Side-chain choices in a minibinder against antibiotic biosynthesis monooxygenase

The surface this binder covers is made of two helical stretches and nearby loops on a bacterial antibiotic biosynthesis monooxygenase. It mixes charged arginines and glutamates with glycines, prolines and other nonpolar residues. The binder is a helical protein of 89 residues. All structures and binding effects described here are computed, and none is measured in a laboratory.

Target sequence: MIRRVWHGWTAAAQADAYERLLRERIFPGIRARGLAGLRGLECWRRRTDGGEVEFVTVMAFDGMEAVAEFTGGDPARSVVPEAARALLARFDERSVHYESVIAEE

Starting binder: SKEFLRRLQAMLNQSAKTLIKAGLTKEERIVAADVFYGGNSDPDYLEKAKAKLSEEEQKKAIERFREVMFELAKEYLGEEEARKRFYLN

Folding the sequences together gives this model.
Amino acid sequence: MIRRVWHGWTAAAQADAYERLLRERIFPGIRARGLAGLRGLECWRRRTDGGEVEFVTVMAFDGMEAVAEFTGGDPARSVVPEAARALLARFDERSVHYESVIAEE
Amino acid sequence: SKEFLRRLQAMLNQSAKTLIKAGLTKEERIVAADVFYGGNSDPDYLEKAKAKLSEEEQKKAIERFREVMFELAKEYLGEEEARKRFYLN
Repeated sequence: MIRRVWHGWTAAAQADAYERLLRERIFPGIRARGLAGLRGLECWRRRTDGGEVEFVTVMAFDGMEAVAEFTGGDPARSVVPEAARALLARFDERSVHYESVIAEE
Repeated sequence: SKEFLRRLQAMLNQSAKTLIKAGLTKEERIVAADVFYGGNSDPDYLEKAKAKLSEEEQKKAIERFREVMFELAKEYLGEEEARKRFYLN
């Protein structure tokens, strides 16, 4: 199992709009593609000490081949839609992949 | 509301399966999902999917996707919310 991790940050005023964009458009669009090797999608948020809101998107894939299908090429390239770019102050240009080695129930 | 979010999650978990059962191919789902949800695919990946479909096939895929997703959303979220997502604007 591969975990693909991406970070994005918004100003506090944009955080709820970005969360809505994820819920209503980005995640639904990814799910509707029917990626065979995609096992999960989740997003976490926290307020940072600097006042920005940090978002962590975690995708679960069967393997790196499934990641490459999602990205359409270079697996490390982040997929950041134009609507997301309009709300984000900054974000990971490249996503990081972890092999899941220990998992408990 | 927690109940609404649960129903939305349940709907989305069924979306790919329902679209596949309705006969949409992978390329058709990629092209149509971009119309309704925006640029969730890499532009090169989207262009490759479009290249495999005629303009008429793309139009039919978008309309079929809308019909299938509307019915699914109606089942899980109700008609008003389904219209808002797939037929209003």

At the start, binder helix 1 lays L5, L8, L12 and L19 along target R23, P28, R31 and A32. Binder helix 2 and the loop after it reach target residues including R25, R33, E69 and R77. Each step changes the parent sequence, meaning the best design so far, and is compared with it.

Step 1. The variant with S to V at position 41 is a keeper, predicted to bind the target better. In the binder's loop, serine hydrogen-bonds to target R33, whereas valine rests against that residue. Binder Y45 also shifts from target R33 to T71. Arginine has a hydrocarbon stem beneath its charged tip, which may suit a nonpolar neighbor. V41 enters the parent sequence.

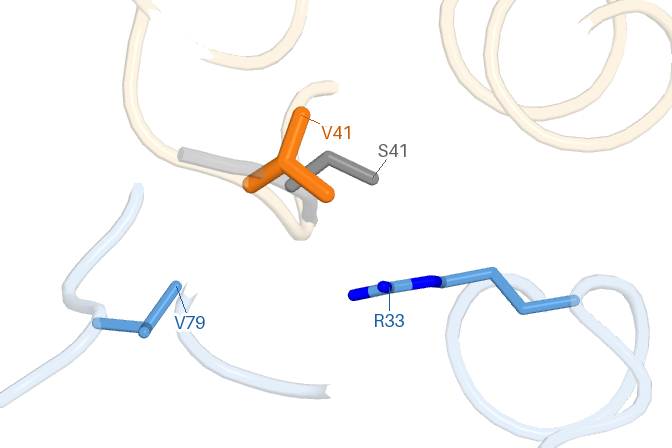
S to V at position 41 beside target R33 and V79, with the old side chain gray, the new one orange and target residues blue. Here and below, any dashes link polar atoms that lie close in one sampled model; the text follows the consensus of the predictions, so the two can differ.

Step 2. Note that S to A at position 15 is expected to leave the complex about as stable as before. This helix 1 serine only grazes target R31 and A32, and alanine makes no lasting contact. New interactions elsewhere, including a hydrogen bond from binder Q9 to target R31, bring no net benefit. S15 stays.

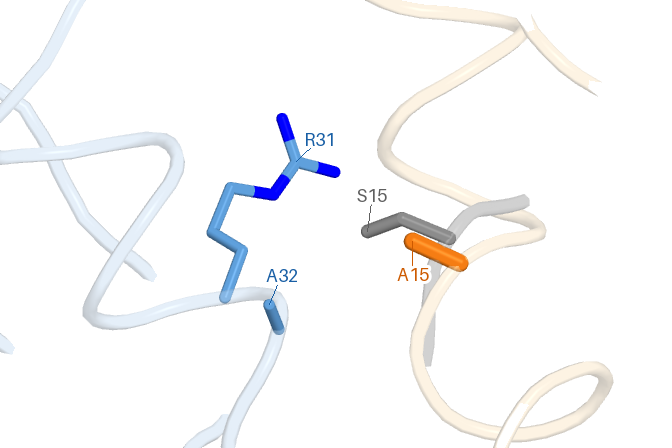
S to A at position 15, with target R31 and A32.

Step 3. Y to F at position 45, in binder helix 3, has a roughly neutral influence on predicted binding. Removing the hydroxyl costs a hydrogen bond to the backbone of target E69, but the ring still lies against target T71 and G72 and now meets R33. The hydroxyl therefore seems dispensable, though the parent sequence retains tyrosine.

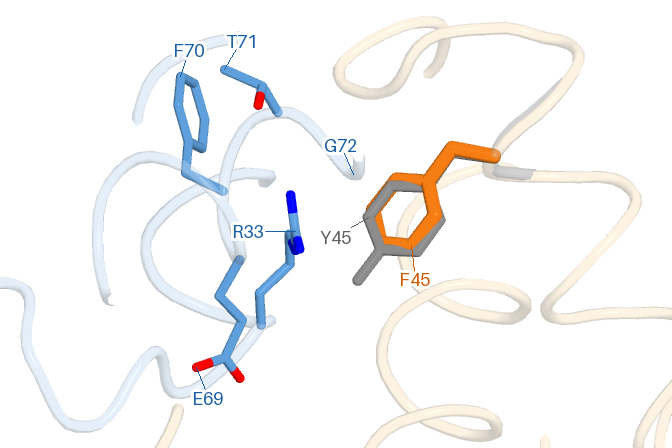
Y to F at position 45, with target R33, E69, T71 and G72.

Step 4. The variant with R to E at position 29 is dropped, as it is predicted to bind far worse. From binder helix 2, arginine leans on target R33 and hydrogen-bonds to its backbone. With glutamate, the binder cannot be placed reliably. A plausible reason is that this shorter, negative side chain cannot donate the hydrogen bond.

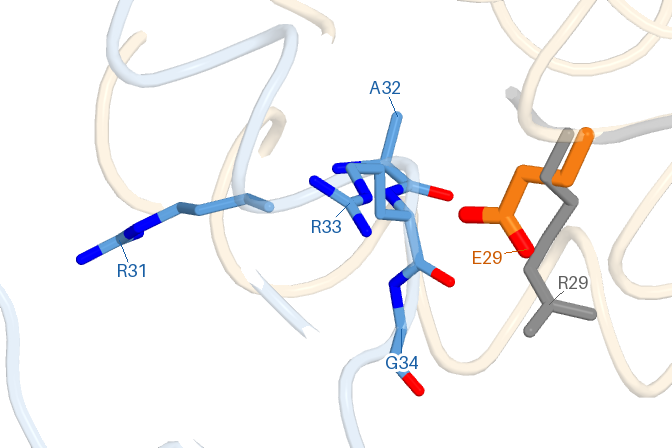
R to E at position 29, laid onto the parent's pose, with target R31 through G34.

Step 5. L to F at position 8 is expected to leave the strength of the complex essentially unchanged. In the parent sequence, this helix 1 leucine just brushes target R23 and E24. Phenylalanine settles against target R23 and P28, so there appears to be room for a ring but little reward. L8 remains.

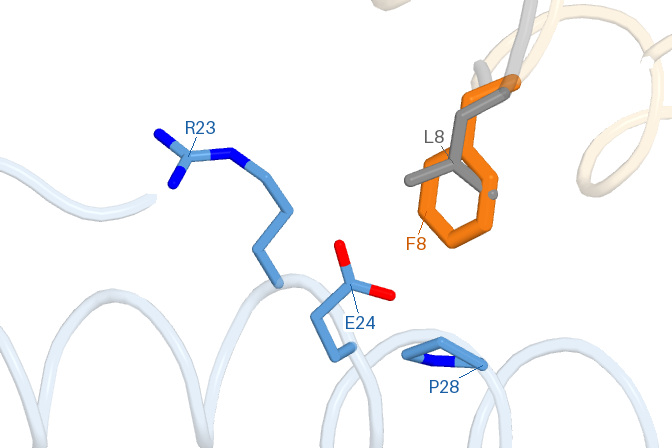
L to F at position 8, with target R23, E24 and P28.

Step 6. A to Y at position 16, together with G to M at position 39, strongly disfavors predicted binding. Binder A16, in helix 1, lightly touches target R31 and G34, and binder G39, in the loop, skims target P81. The variant yields no trustworthy bound structure. Added bulk may crowd either site, but the two effects cannot be separated here. Neither change is kept.

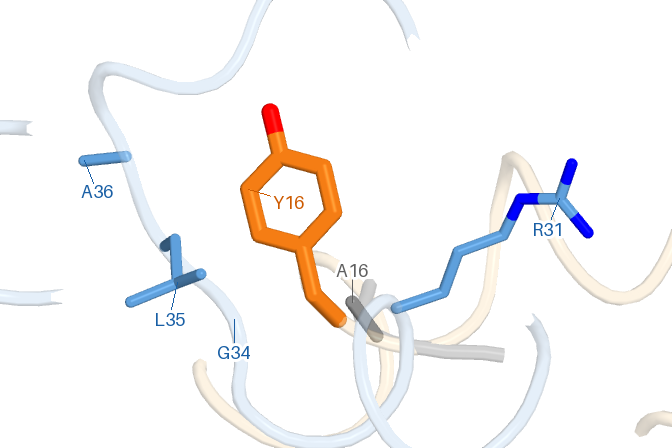
A to Y at position 16, with target R31, G34, L35 and A36.

Step 7. The variant with D to P at position 42 is kept, with better computed binding. This binder loop residue trades a salt bridge to target R77 for packing against target T71, R77 and V79. Binder D44 takes over the salt bridge, while binder Y45 leaves target T71. Proline probably adds nonpolar contact without sacrificing the charge pair, and it may also stiffen the loop.

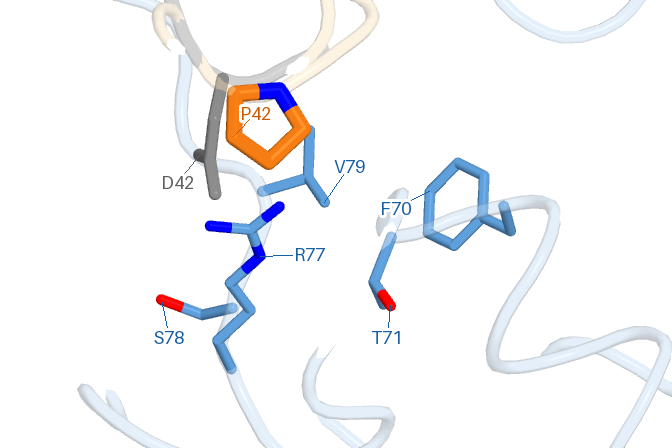
D to P at position 42, with target T71, R77 and V79.

Step 8. Note that F to Y at position 65 is expected to weaken the complex greatly. Phenylalanine in binder helix 4 sits against target A32, whereas tyrosine hydrogen-bonds to that residue's backbone. Other contacts form, but binder L19 leaves target A32, binder K26 loses its salt bridge to target E69, and the hydrogen bond from binder R29 moves from target R33 to G34. Accommodating one hydroxyl seems to displace the wider interface. F65 stays.

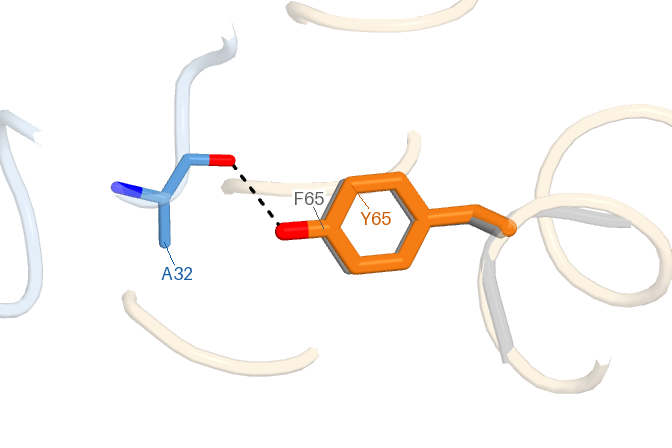
F to Y at position 65 beside target A32, with the old binder laid onto the new pose.

Step 9. G to L at position 38, within the binder's loop, disfavors modelled binding. Glycine scarcely meets target R25 and P81. Leucine contacts both, along with target L21, I26 and A83, and forms a backbone hydrogen bond with R25. However, binder Y37 and N40 lose their backbone hydrogen bonds to target R25 and R33, respectively. The extra packing may come at the price of a rearranged loop, and the change is discarded.

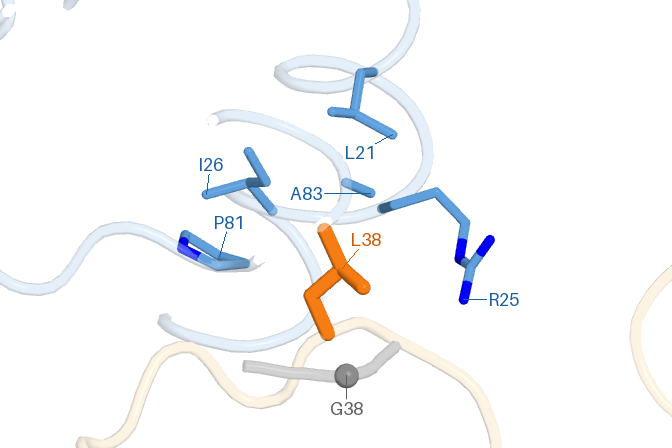
G to L at position 38, with target L21, R25, I26, P81 and A83.

Step 10. The variant with G to W at position 38 is dropped, with far worse predicted binding. Tryptophan replaces glycine's faint contacts with packing against target R25 and A83. Binder Y37 again loses its backbone bond to target R25, and binder N13 loses its hydrogen bond to target R31. Both replacements suggest that this loop position needs glycine's small size or backbone freedom.

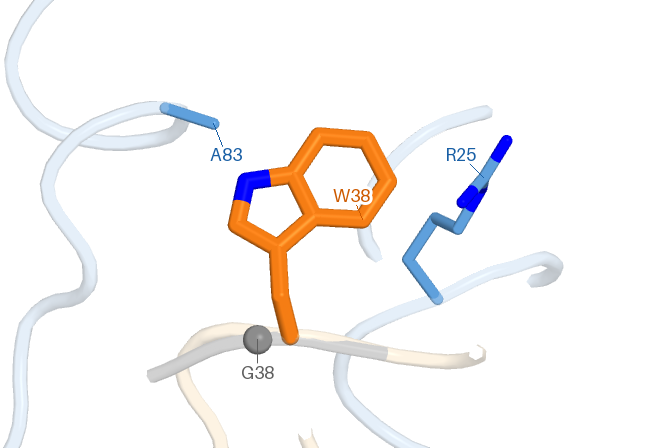
G to W at position 38, with target R25 and A83.

Step 11. G to Y at position 39 is expected to weaken the complex. The binder's loop glycine only grazes target V79 and P81. Tyrosine lies against P81, but binder F36 loses its backbone hydrogen bond to target R25. As at position 38, a new side chain appears to disturb the neighboring backbone. G39 is retained.

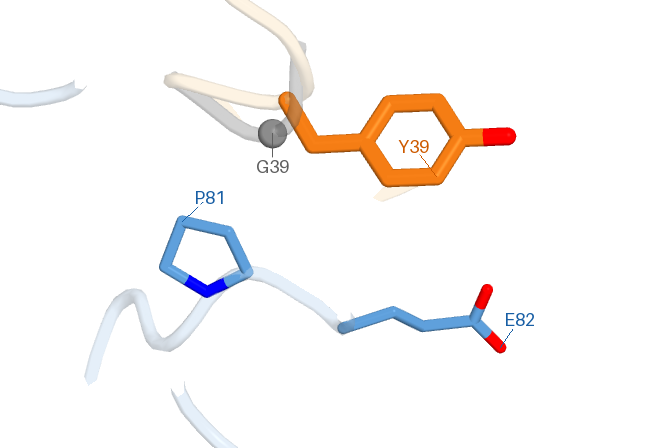
G to Y at position 39, with target P81 and E82.

Step 12. V to P at position 41, with D to E at position 44, strongly disfavors computed binding. In binder helix 3, glutamate preserves the salt bridge to target R77. In the loop, proline keeps little of valine's contact with target R33. Binder N40 also loses its backbone bond to R33, and binder P42 leaves target T71. Consecutive prolines may distort the loop, although neither change is tested alone. Both are discarded.

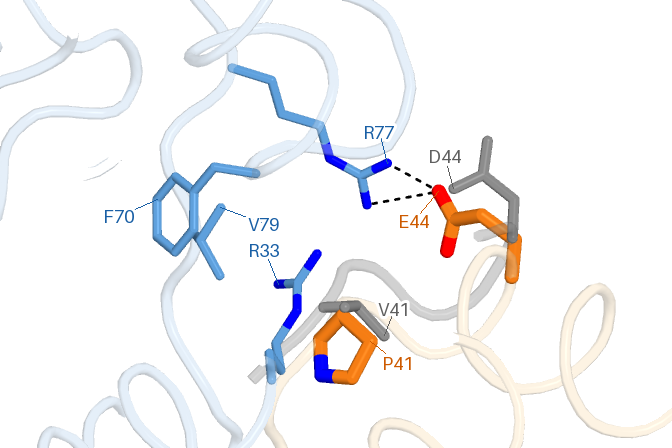
V to P at position 41 and D to E at position 44, with target R33, F70, R77 and V79.

Step 13. The variant with A to W at position 16 is set aside, being predicted to bind far worse. Alanine lightly touches target R31 and G34, while tryptophan rests on G34. The contacts alone do not explain so large a loss, but a bulky ring may hinder the close approach of binder helix 1.

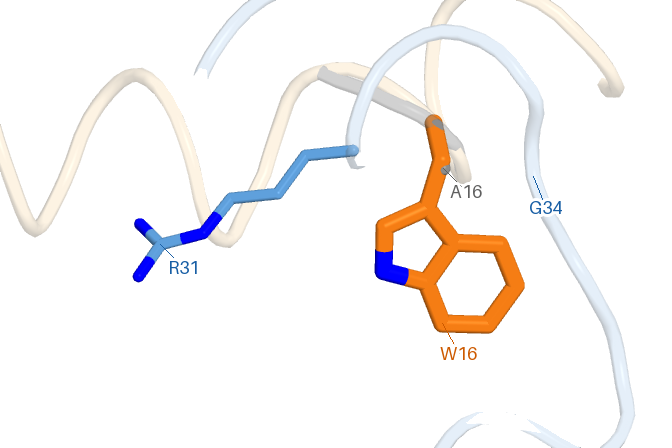
A to W at position 16, with target R31 and G34.

Step 14. Note that N to Q at position 13, with A to K at position 16, is expected to weaken the complex severely. In the parent's helix 1, N13 hydrogen-bonds to target R31 and A16 sits near R31 and G34. No dependable arrangement emerges for the variant. Crowding by lysine would fit steps 6 and 13, but the longer glutamine could also contribute. The parent sequence stands.

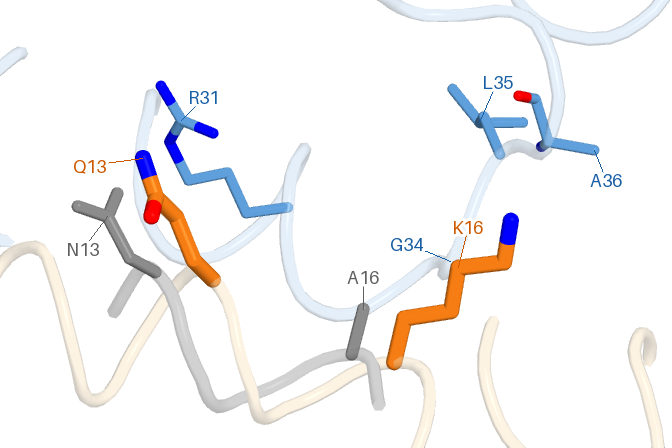
N to Q at position 13 and A to K at position 16, with target R31, G34, L35 and A36.

Step 15. Y to Q at position 37, in binder helix 2, strongly disfavors predicted binding. Tyrosine covers target R25, P28 and G29, and its backbone hydrogen-bonds to R25. With glutamine, the binder's placement is uncertain. A flexible polar chain probably cannot replace a broad ring over this proline and glycine patch. Y37 stays.

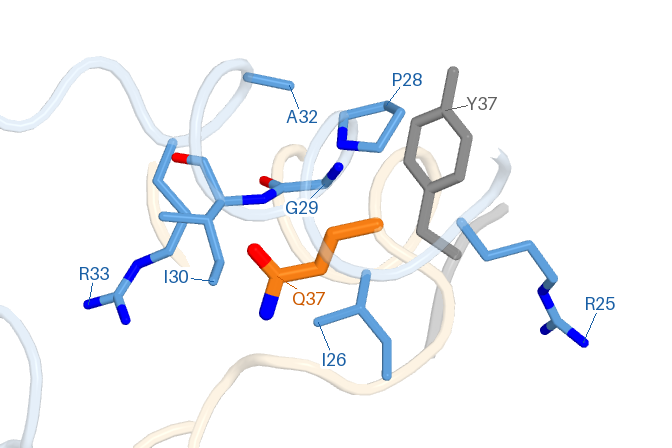
Y to Q at position 37, with target R25, P28 and G29 and their neighbors.

Step 16. The variant with L to H at position 12 and A to G at position 16 is a keeper, predicted to bind better. In binder helix 1, histidine retains leucine's contacts with target P28 and R31. Glycine turns a glancing contact into a backbone-to-backbone hydrogen bond with R31, and binder I20 now reaches target G34. Removing a methyl group may let the helix draw closer, but the credit belongs to the pair.

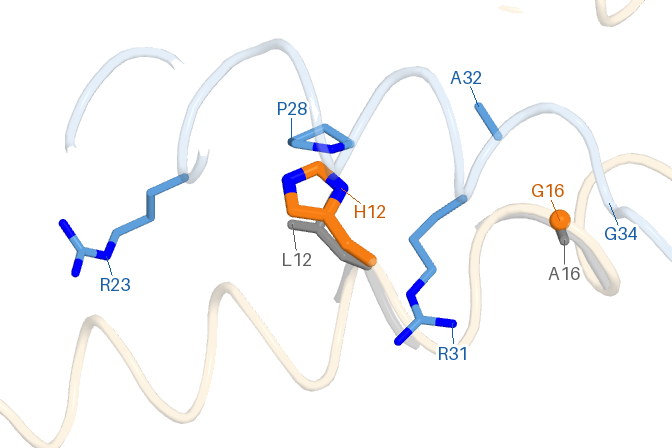
L to H at position 12 and A to G at position 16, with target P28, R31 and G34.

The best design of the series carries H12, G16, V41 and P42. It is predicted to bind far better than the start, and its interface is modelled with confidence.

Final binder: SKEFLRRLQAMHNQSGKTLIKAGLTKEERIVAADVFYGGNVPPDYLEKAKAKLSEEEQKKAIERFREVMFELAKEYLGEEEARKRFYLN

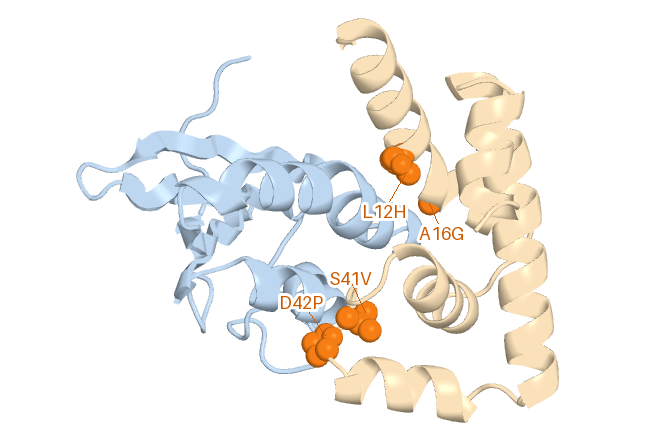
The whole final complex, with the target pale blue, the binder pale orange and side chains that differ from the start as orange spheres.

What does this target want from a binder? The predictions favor a close fit along target R23 through G34. On the binder, that means a hydrogen-bonding arginine at 29, an aromatic ring at 37, phenylalanine rather than tyrosine at 65, and a very small residue at 16, best seen as glycine paired with H12. In the binder's loop they favor glycines at 38 and 39, valine at 41 against target R33, and proline at 42, with nearby binder D44 pairing with target R77. Binder positions 8, 15 and 45 tolerate the conservative changes tried.

The predictions argue against bulk at binder positions 16, 38 and 39, charge reversal at 29, and P41 combined with E44. Above all, they disfavor new contacts that displace the existing hydrogen bonds to target R25 and R33.